Student: The target is cobalamin-binding protein, with this sequence: MSTEILENLKKAVMEYDHEGAATLARKAVEEKVDPLEALNALTVAVRQVGDGFGRGELWLPDLIGAAETMMSVMPILDEEIERKGAKRQSLGTVAIGTVYGDIHTIGKTMVATLLMAEGFTVHDLGINVTAETFVEAVKKYKVDILAMSALMTTTAPEQRKVISALKEKGIRDKVKIMVGGGGITQKFADEIGADGYDPTAPGAAKLARTLVGK

The starting minibinder is: SDPLYDEEERLFRQRSATYERIREYVRRGLEGDPEYKRLVRRWKALAARFKRVHERFVAKHGGRAMAILEQT

Predicted complex (target, then binder):
């Protein structure tokens, strides 16, 4: 019974079936399936798609479709986890966004999705994110990693501005900074005092594990 | 800039915005609202268009396609 619900939930995620996934998540709650087991099933589904993507067997639309289907039903499971007084298990918390003045989304979302597949809790701040918004997110979510993307050399300095703002607030040492995007290099990342840089989305996801000591 | 990349980015943003609205309806328990089904249908249409544009982008750029997208 519960095994069948969890298998069908994974299938709905892998097929991008938003309605089916929501129905199954609510059924899992009604039938008192452990919401942490349901969350794990969703994460396994996205990881399987991520592995297929990494092998070249699945494409970017498949990866993003599965991730969004999972995230669309997360509120159902989060509510039940909270009601039971349980705690979500994760490798750590990441806030991710594309810097102010930059509206490129695809690469940032690939990183966000692969981080979720690794087992991180991810807060995607979107695009055109101001330094103030990054700083507030670090405080609000008590993030372990702040990830910033800049596609253009003209927007890359915003990454330095955020790091400086964290220093001014006395919280720079409480968070690991990961930077990326086509507008920067390893040399620039080192110059601004970032904790990590990787030019690829899969590399960035593995770097995140290293940054939190996993 | 590359018009195919620009179209892929535009469709991706529209699809993501539609997904955020779907999530909000689920958060509020509003799956019974007709707007929820409309949003799901819209998401499916945008996802299909995004996939087709992505396939053309990959065909145009070959082995460099993912490196271009991974830049951000």

Every structure and binding outcome we discuss comes from computed models of the two proteins together, and none is measured.

Before I put E31R on the order sheet, does it hurt binding?

Tutor: Yes, predicted binding suffers badly. The binder's Glu31, in a loop, forms a salt bridge with the target's Arg26. Arginine would put two positive charges together, which probably explains why the variant has no reliable bound position. We keep the starting design.

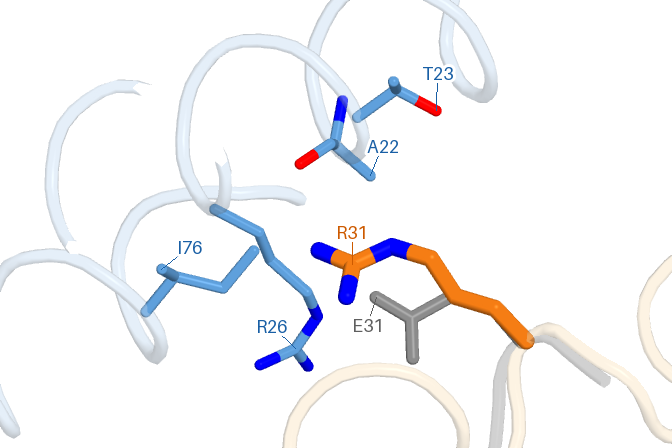
E31R is overlaid on the earlier pose, with the old side chain gray, the new one orange, and target residues, including Arg26 and Ile76, blue. These views use one predicted model apiece and draw its polar contacts as dashes; the text follows the consensus of the predictions, so the two can differ.

Student: F12L with E70R: keep or toss, binding-wise?

Tutor: Toss; modelled binding worsens. In the binder's first helix, Leu12 touches the same target residues as Phe12: Ile64, Thr105, Ile106 and Thr109. In its third helix, Arg70 keeps the target's Met110, trades packing against Thr200 and Ala201 for Pro202, and adds a backbone hydrogen bond with Ala201. Hydrogen bonds shift elsewhere too, and neither mutation can be blamed alone.

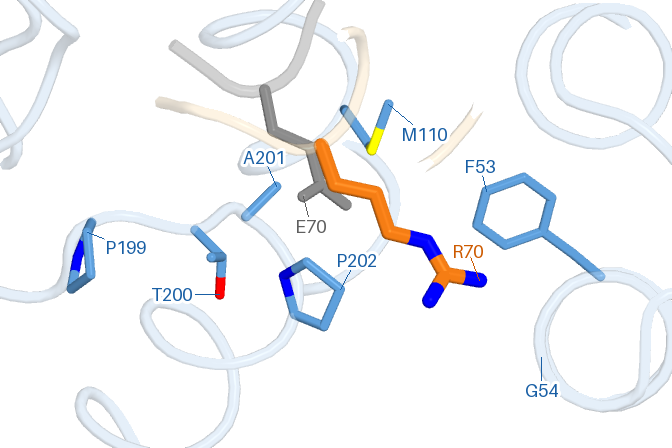
E70R is shown with target residues including Met110, Thr200, Ala201 and Pro202.

Student: Hypothetically, would S16Y make this binder worse or better?

Tutor: Far worse, by prediction. Ser16, in the binder's first helix, hydrogen-bonds to the target's Glu68. With tyrosine no convincing complex forms, perhaps because the ring is too large for the space.

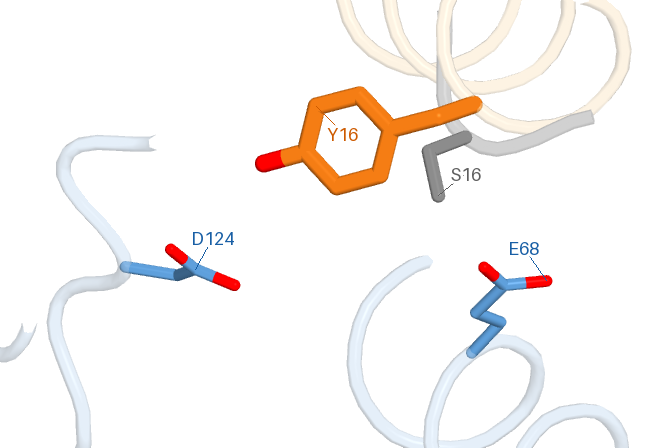
S16Y is shown with the target's Glu68 and Asp124.

Student: Does R27K with F50R weaken the interaction?

Tutor: Yes, the computed interaction is much weaker. The binder's Arg27, in the first helix, rests on the target's Pro75, while Phe50, in the second, lies against the target's Leu60 and Pro61. The variant cannot be placed with confidence. A charge on that nonpolar patch may be costly, but this round doesn't separate the two mutations.

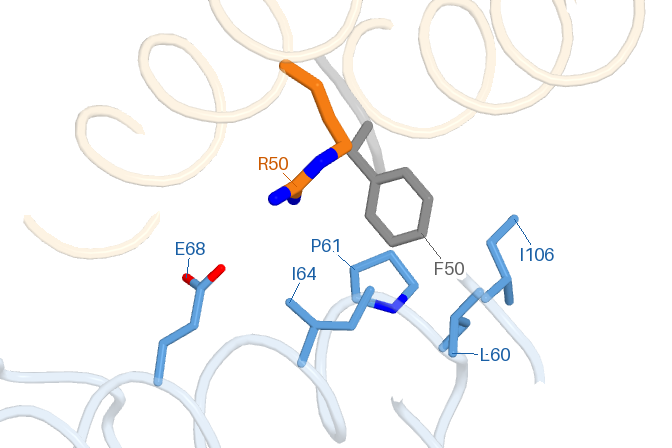
F50R is shown with target residues including Leu60, Pro61 and Ile64.

Student: Does R23L compromise binding relative to the best design so far?

Tutor: Yes, it is predicted to. From the binder's first helix, Arg23 lies along the target's Met71, Ser72 and Pro75 and hydrogen-bonds to the Met71 backbone. Leucine still touches Ser72 and Pro75, but its shorter, nonpolar side chain loses Met71 altogether. That likely contributes, along with contacts lost elsewhere.

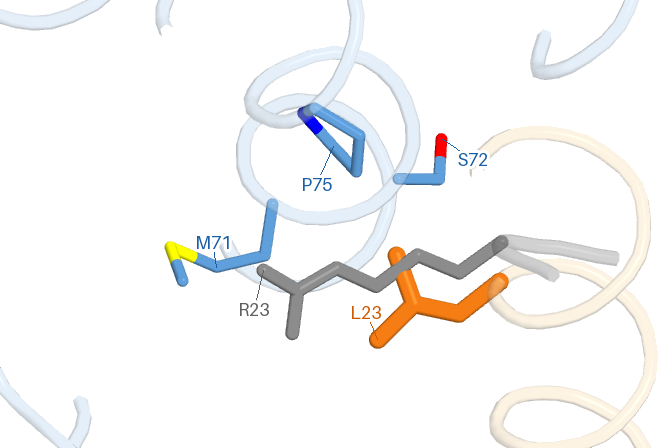
R23L is shown with the target's Met71, Ser72 and Pro75.

Student: Should E31I be avoided?

Tutor: Yes, expected binding drops sharply, with no dependable binding mode left. Isoleucine would not repel the target's Arg26, yet it fails as arginine does. This suggests that losing the loop's salt bridge is damaging in itself.

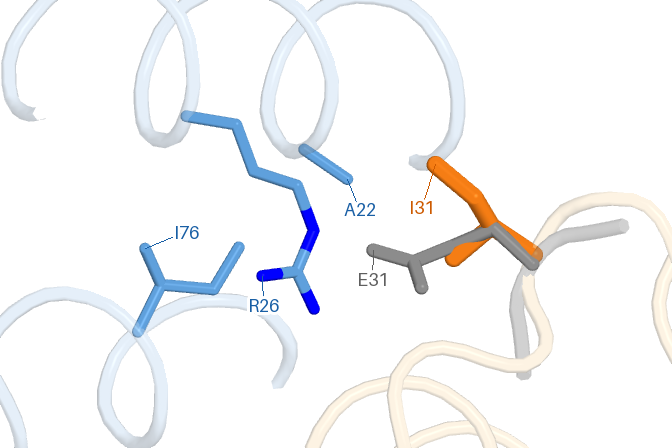
E31I is overlaid on the earlier pose beside the target's Ala22, Arg26 and Ile76.

Student: Before I order F12R, does it hurt binding?

Tutor: Yes, severely in the model, which gives no trustworthy complex. The binder's Phe12 covers a largely nonpolar surface around the target's Ile64 and Ile106, and burying a charge there is probably expensive. The starting design remains the best design so far.

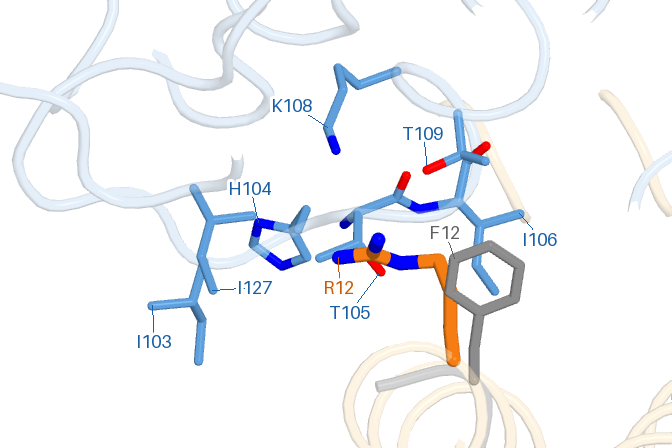
F12R is overlaid on the earlier pose near the target's Thr105, Ile106 and Thr109.

Student: Y19V: keep or toss?

Tutor: Keep; predicted binding improves. Tyr19, in the binder's first helix, touches the target's Glu68, Met71 and Ser72, whereas valine reaches only Glu68. The binder's Arg15 now also packs against Glu68, and its Ser16 loses the hydrogen bond there, so that bond seems dispensable. These contacts don't readily explain the gain. Y19V is carried forward.

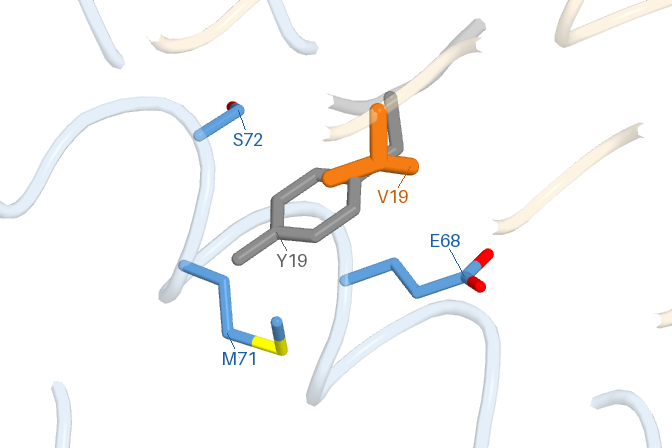
Y19V is shown with the target's Glu68, Met71 and Ser72.

Student: Would E31R together with V40M make that design worse or better?

Tutor: Much worse, according to the prediction. The binder's Val40, in the second helix, sits against the target's His18 and Glu19, but the variant has no credible placement to show what methionine does. E31R removes the salt bridge to the target's Arg26 and is harmful alone, so V40M cannot be judged.

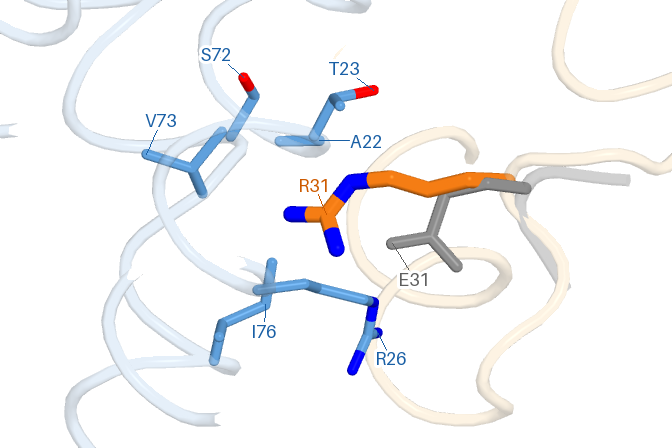
E31R is overlaid on the earlier pose near the target's Arg26, Ser72 and Ile76.

Student: Does T72W weaken the interaction?

Tutor: No, the modelled interaction tightens. Thr72, the binder's last residue, touches the target's Leu151 and hydrogen-bonds with Gly107 and Ser149. Tryptophan keeps the bond from its backbone to Ser149, adds one to the target's Asp198 backbone, and spreads across target residues including Val111, Ala147, Met148, Met178, Val179 and Ala204. The large ring appears to fill a mostly hydrophobic pocket that threonine cannot. T72W joins Y19V in the best design so far.

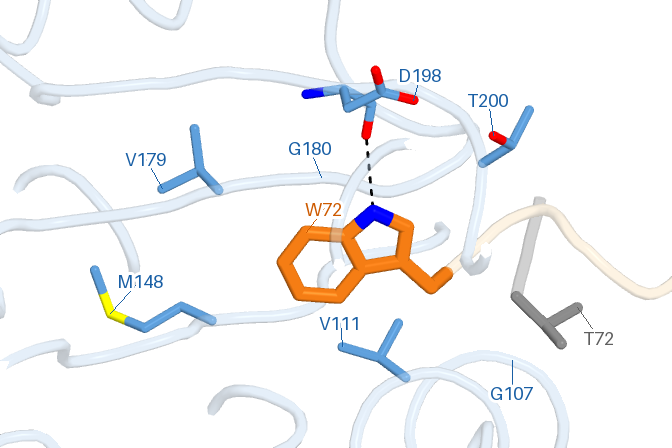
T72W is shown with target residues including Val111, Met148, Val179 and Asp198.

Student: Does Q71S compromise binding relative to that design?

Tutor: No, predicted binding roughly matches it. Gln71, in the binder's tail, only grazes the target's Gly107, Leu151, Gly182 and Pro199. Serine hydrogen-bonds to the Gly182 backbone without clear benefit, so Gln71 stays.

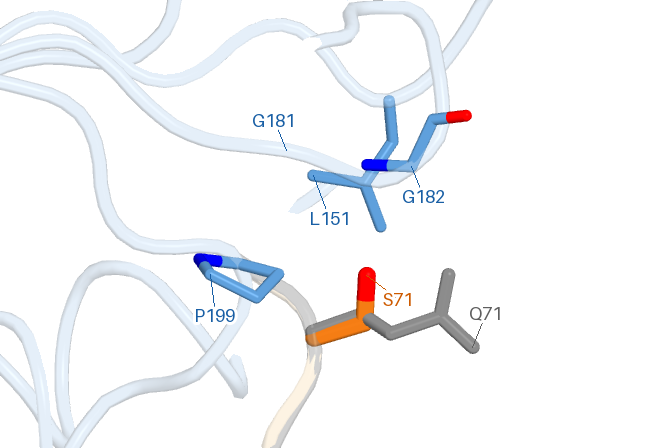
Q71S is shown with the target's Leu151, Gly181, Gly182 and Pro199.

Student: Should F12L with R15K be avoided?

Tutor: No, the pair boosts computed binding. In the binder's first helix, Leu12 keeps phenylalanine's packing partners, and Lys15 keeps arginine's salt bridge with the target's Glu68. Elsewhere, the binder's Tyr5, Val19 and Phe50 gain contact with the target's Ile106, Met71 and Ile64, respectively, perhaps reflecting a closer fit. F12L also belongs to an earlier losing pair, and neither mutation earns the credit alone. Both are carried forward.

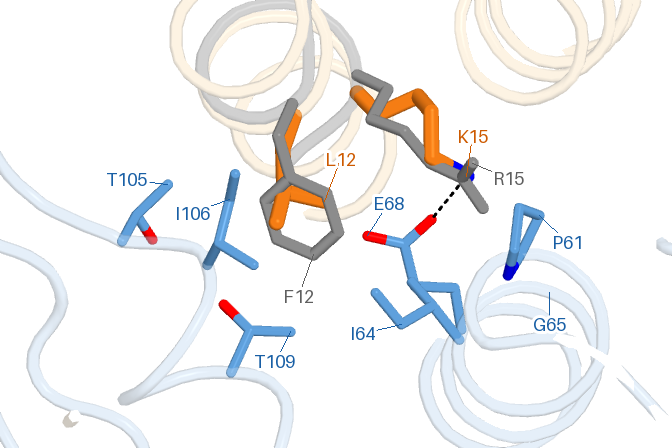
F12L and R15K are shown with target residues including Ile64, Glu68 and Ile106.

Student: Before K37R with E70R goes on the order sheet, does it hurt binding?

Tutor: No, it is predicted to be essentially neutral. Lys37, in the binder's second helix, forms a salt bridge with the target's Glu19, which arginine only brushes. The binder's Arg70 retains glutamate's contacts and adds the target's Thr200. The effects may cancel, or both may be small. Neither mutation is kept.

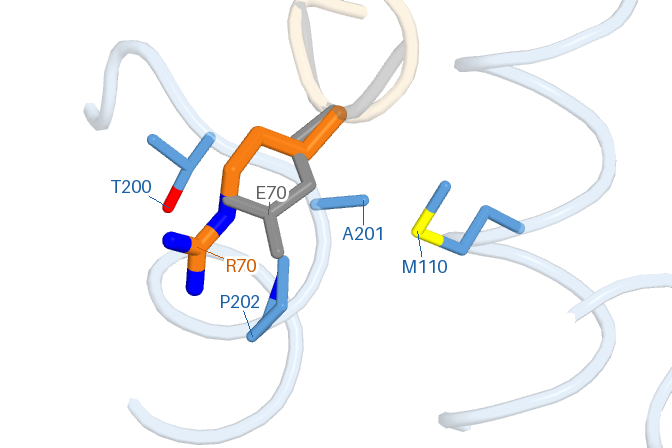
E70R is shown with the target's Met110, Thr200, Ala201 and Pro202.

Student: Q71F: keep or toss?

Tutor: Either; expected binding is about the same. Phenylalanine settles against the target's Pro199, which glutamine hardly reaches, while the binder's Tyr5, Glu8 and Val19 lose some packing. We stay with Gln71.

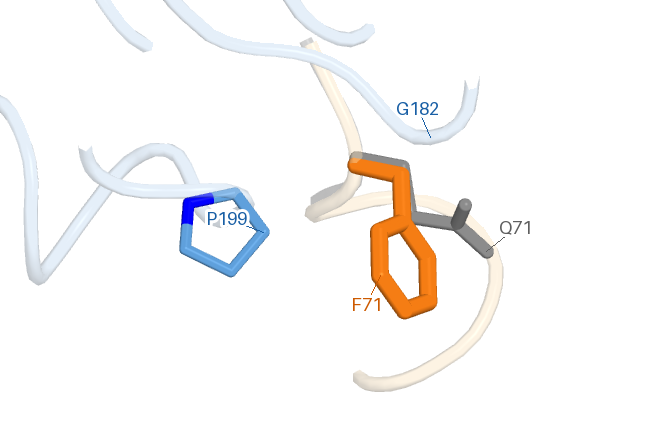
Q71F is shown with the target's Gly182 and Pro199.

Student: Hypothetically, would Q71R be worse or better?

Tutor: Neither, in the model. Like glutamine, arginine only skims the target's Gly107, Leu151 and Pro199, so this side chain seems to contribute little. The best design so far is unchanged.

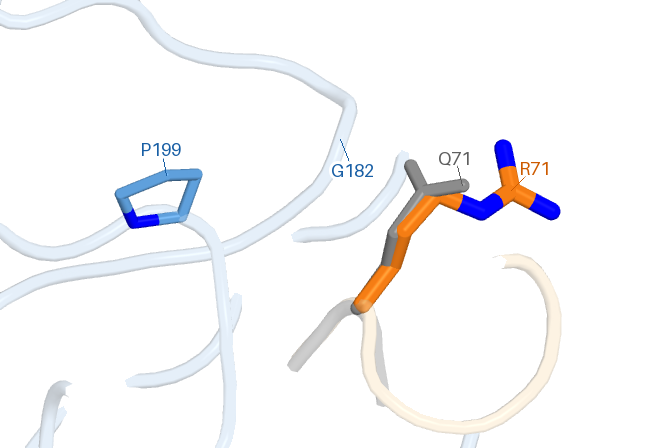
Q71R is shown with the target's Gly182 and Pro199.

Student: Does F50A with K51V weaken the interaction?

Tutor: No, the predicted interaction is essentially unaffected. In the binder's second helix, Ala50 gives up most of phenylalanine's contact with the target's Pro61 and Ile64, while Val51 rests on Pro61 as lysine does. The ring thus seems dispensable, at least alongside Val51, though the pair is not adopted.

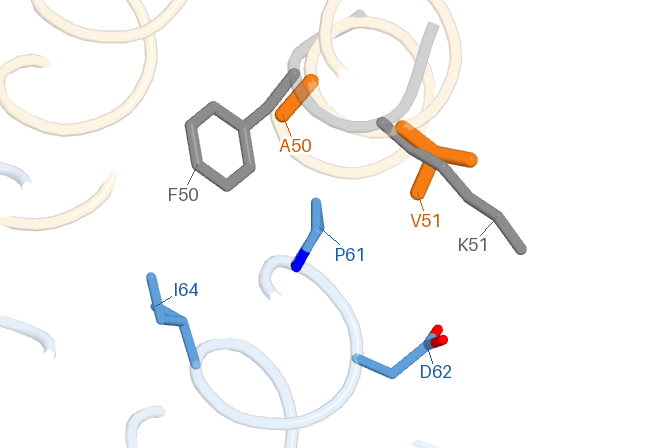
F50A and K51V are shown with the target's Pro61, Asp62 and Ile64.

Student: Does L69D compromise binding relative to the best design so far?

Tutor: Yes, modelled binding is far worse. Leu69, in the binder's third helix, leans on the target's Ile106, and with aspartate no reliable complex emerges. A short, charged side chain probably pays for shedding its water without replacing that hydrophobic contact. Leu69 stays.

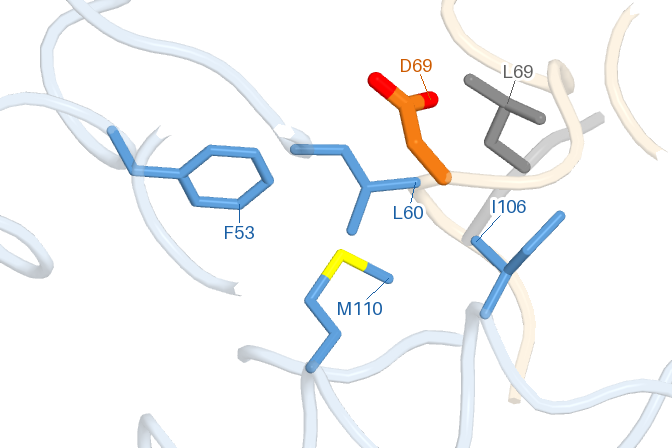
L69D is shown with the target's Phe53, Leu60, Ile106 and Met110.

Student: Which design comes out best overall?

Tutor: The one carrying F12L, R15K, Y19V and T72W. It is predicted to bind far better than the start, with a confidently modelled interface.

Its sequence is: SDPLYDEEERLLRQKSATVERIREYVRRGLEGDPEYKRLVRRWKALAARFKRVHERFVAKHGGRAMAILEQW

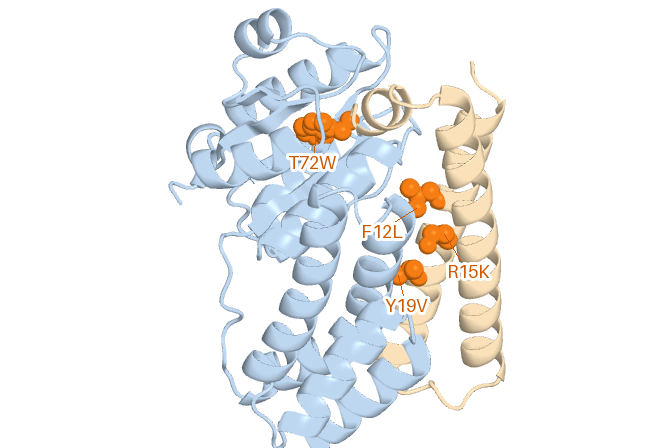
The whole final complex is shown with the target pale blue, the binder pale orange, and the side chains changed by F12L, R15K, Y19V and T72W as orange spheres.

Student: So what does this target want from a binder?

Tutor: The predictions favor tryptophan at binder position 72, in the pocket around the target's Val111, Met148 and Val179. They also favor nonpolar side chains against the target's Ile106: leucine or phenylalanine at binder position 12, and leucine at 69.

Among polar contacts, they favor the binder's Glu31 opposite the target's Arg26, and its Arg23 reaching the target's Met71 backbone. Around the target's Glu68, the preferred binder has lysine at 15, a small serine at 16, and valine rather than tyrosine at 19. Binder position 71 accepts varied side chains, while 37, 50, 51 and 70 tolerate certain paired mutations. The binder's Glu9, Trp43 and His54 also make broad contact, but no round tests them.

The predictions argue against replacing the binder's Glu31, putting arginine at 12 or aspartate at 69, crowding 16 with a ring, shortening Arg23 to leucine, or combining R27K with F50R.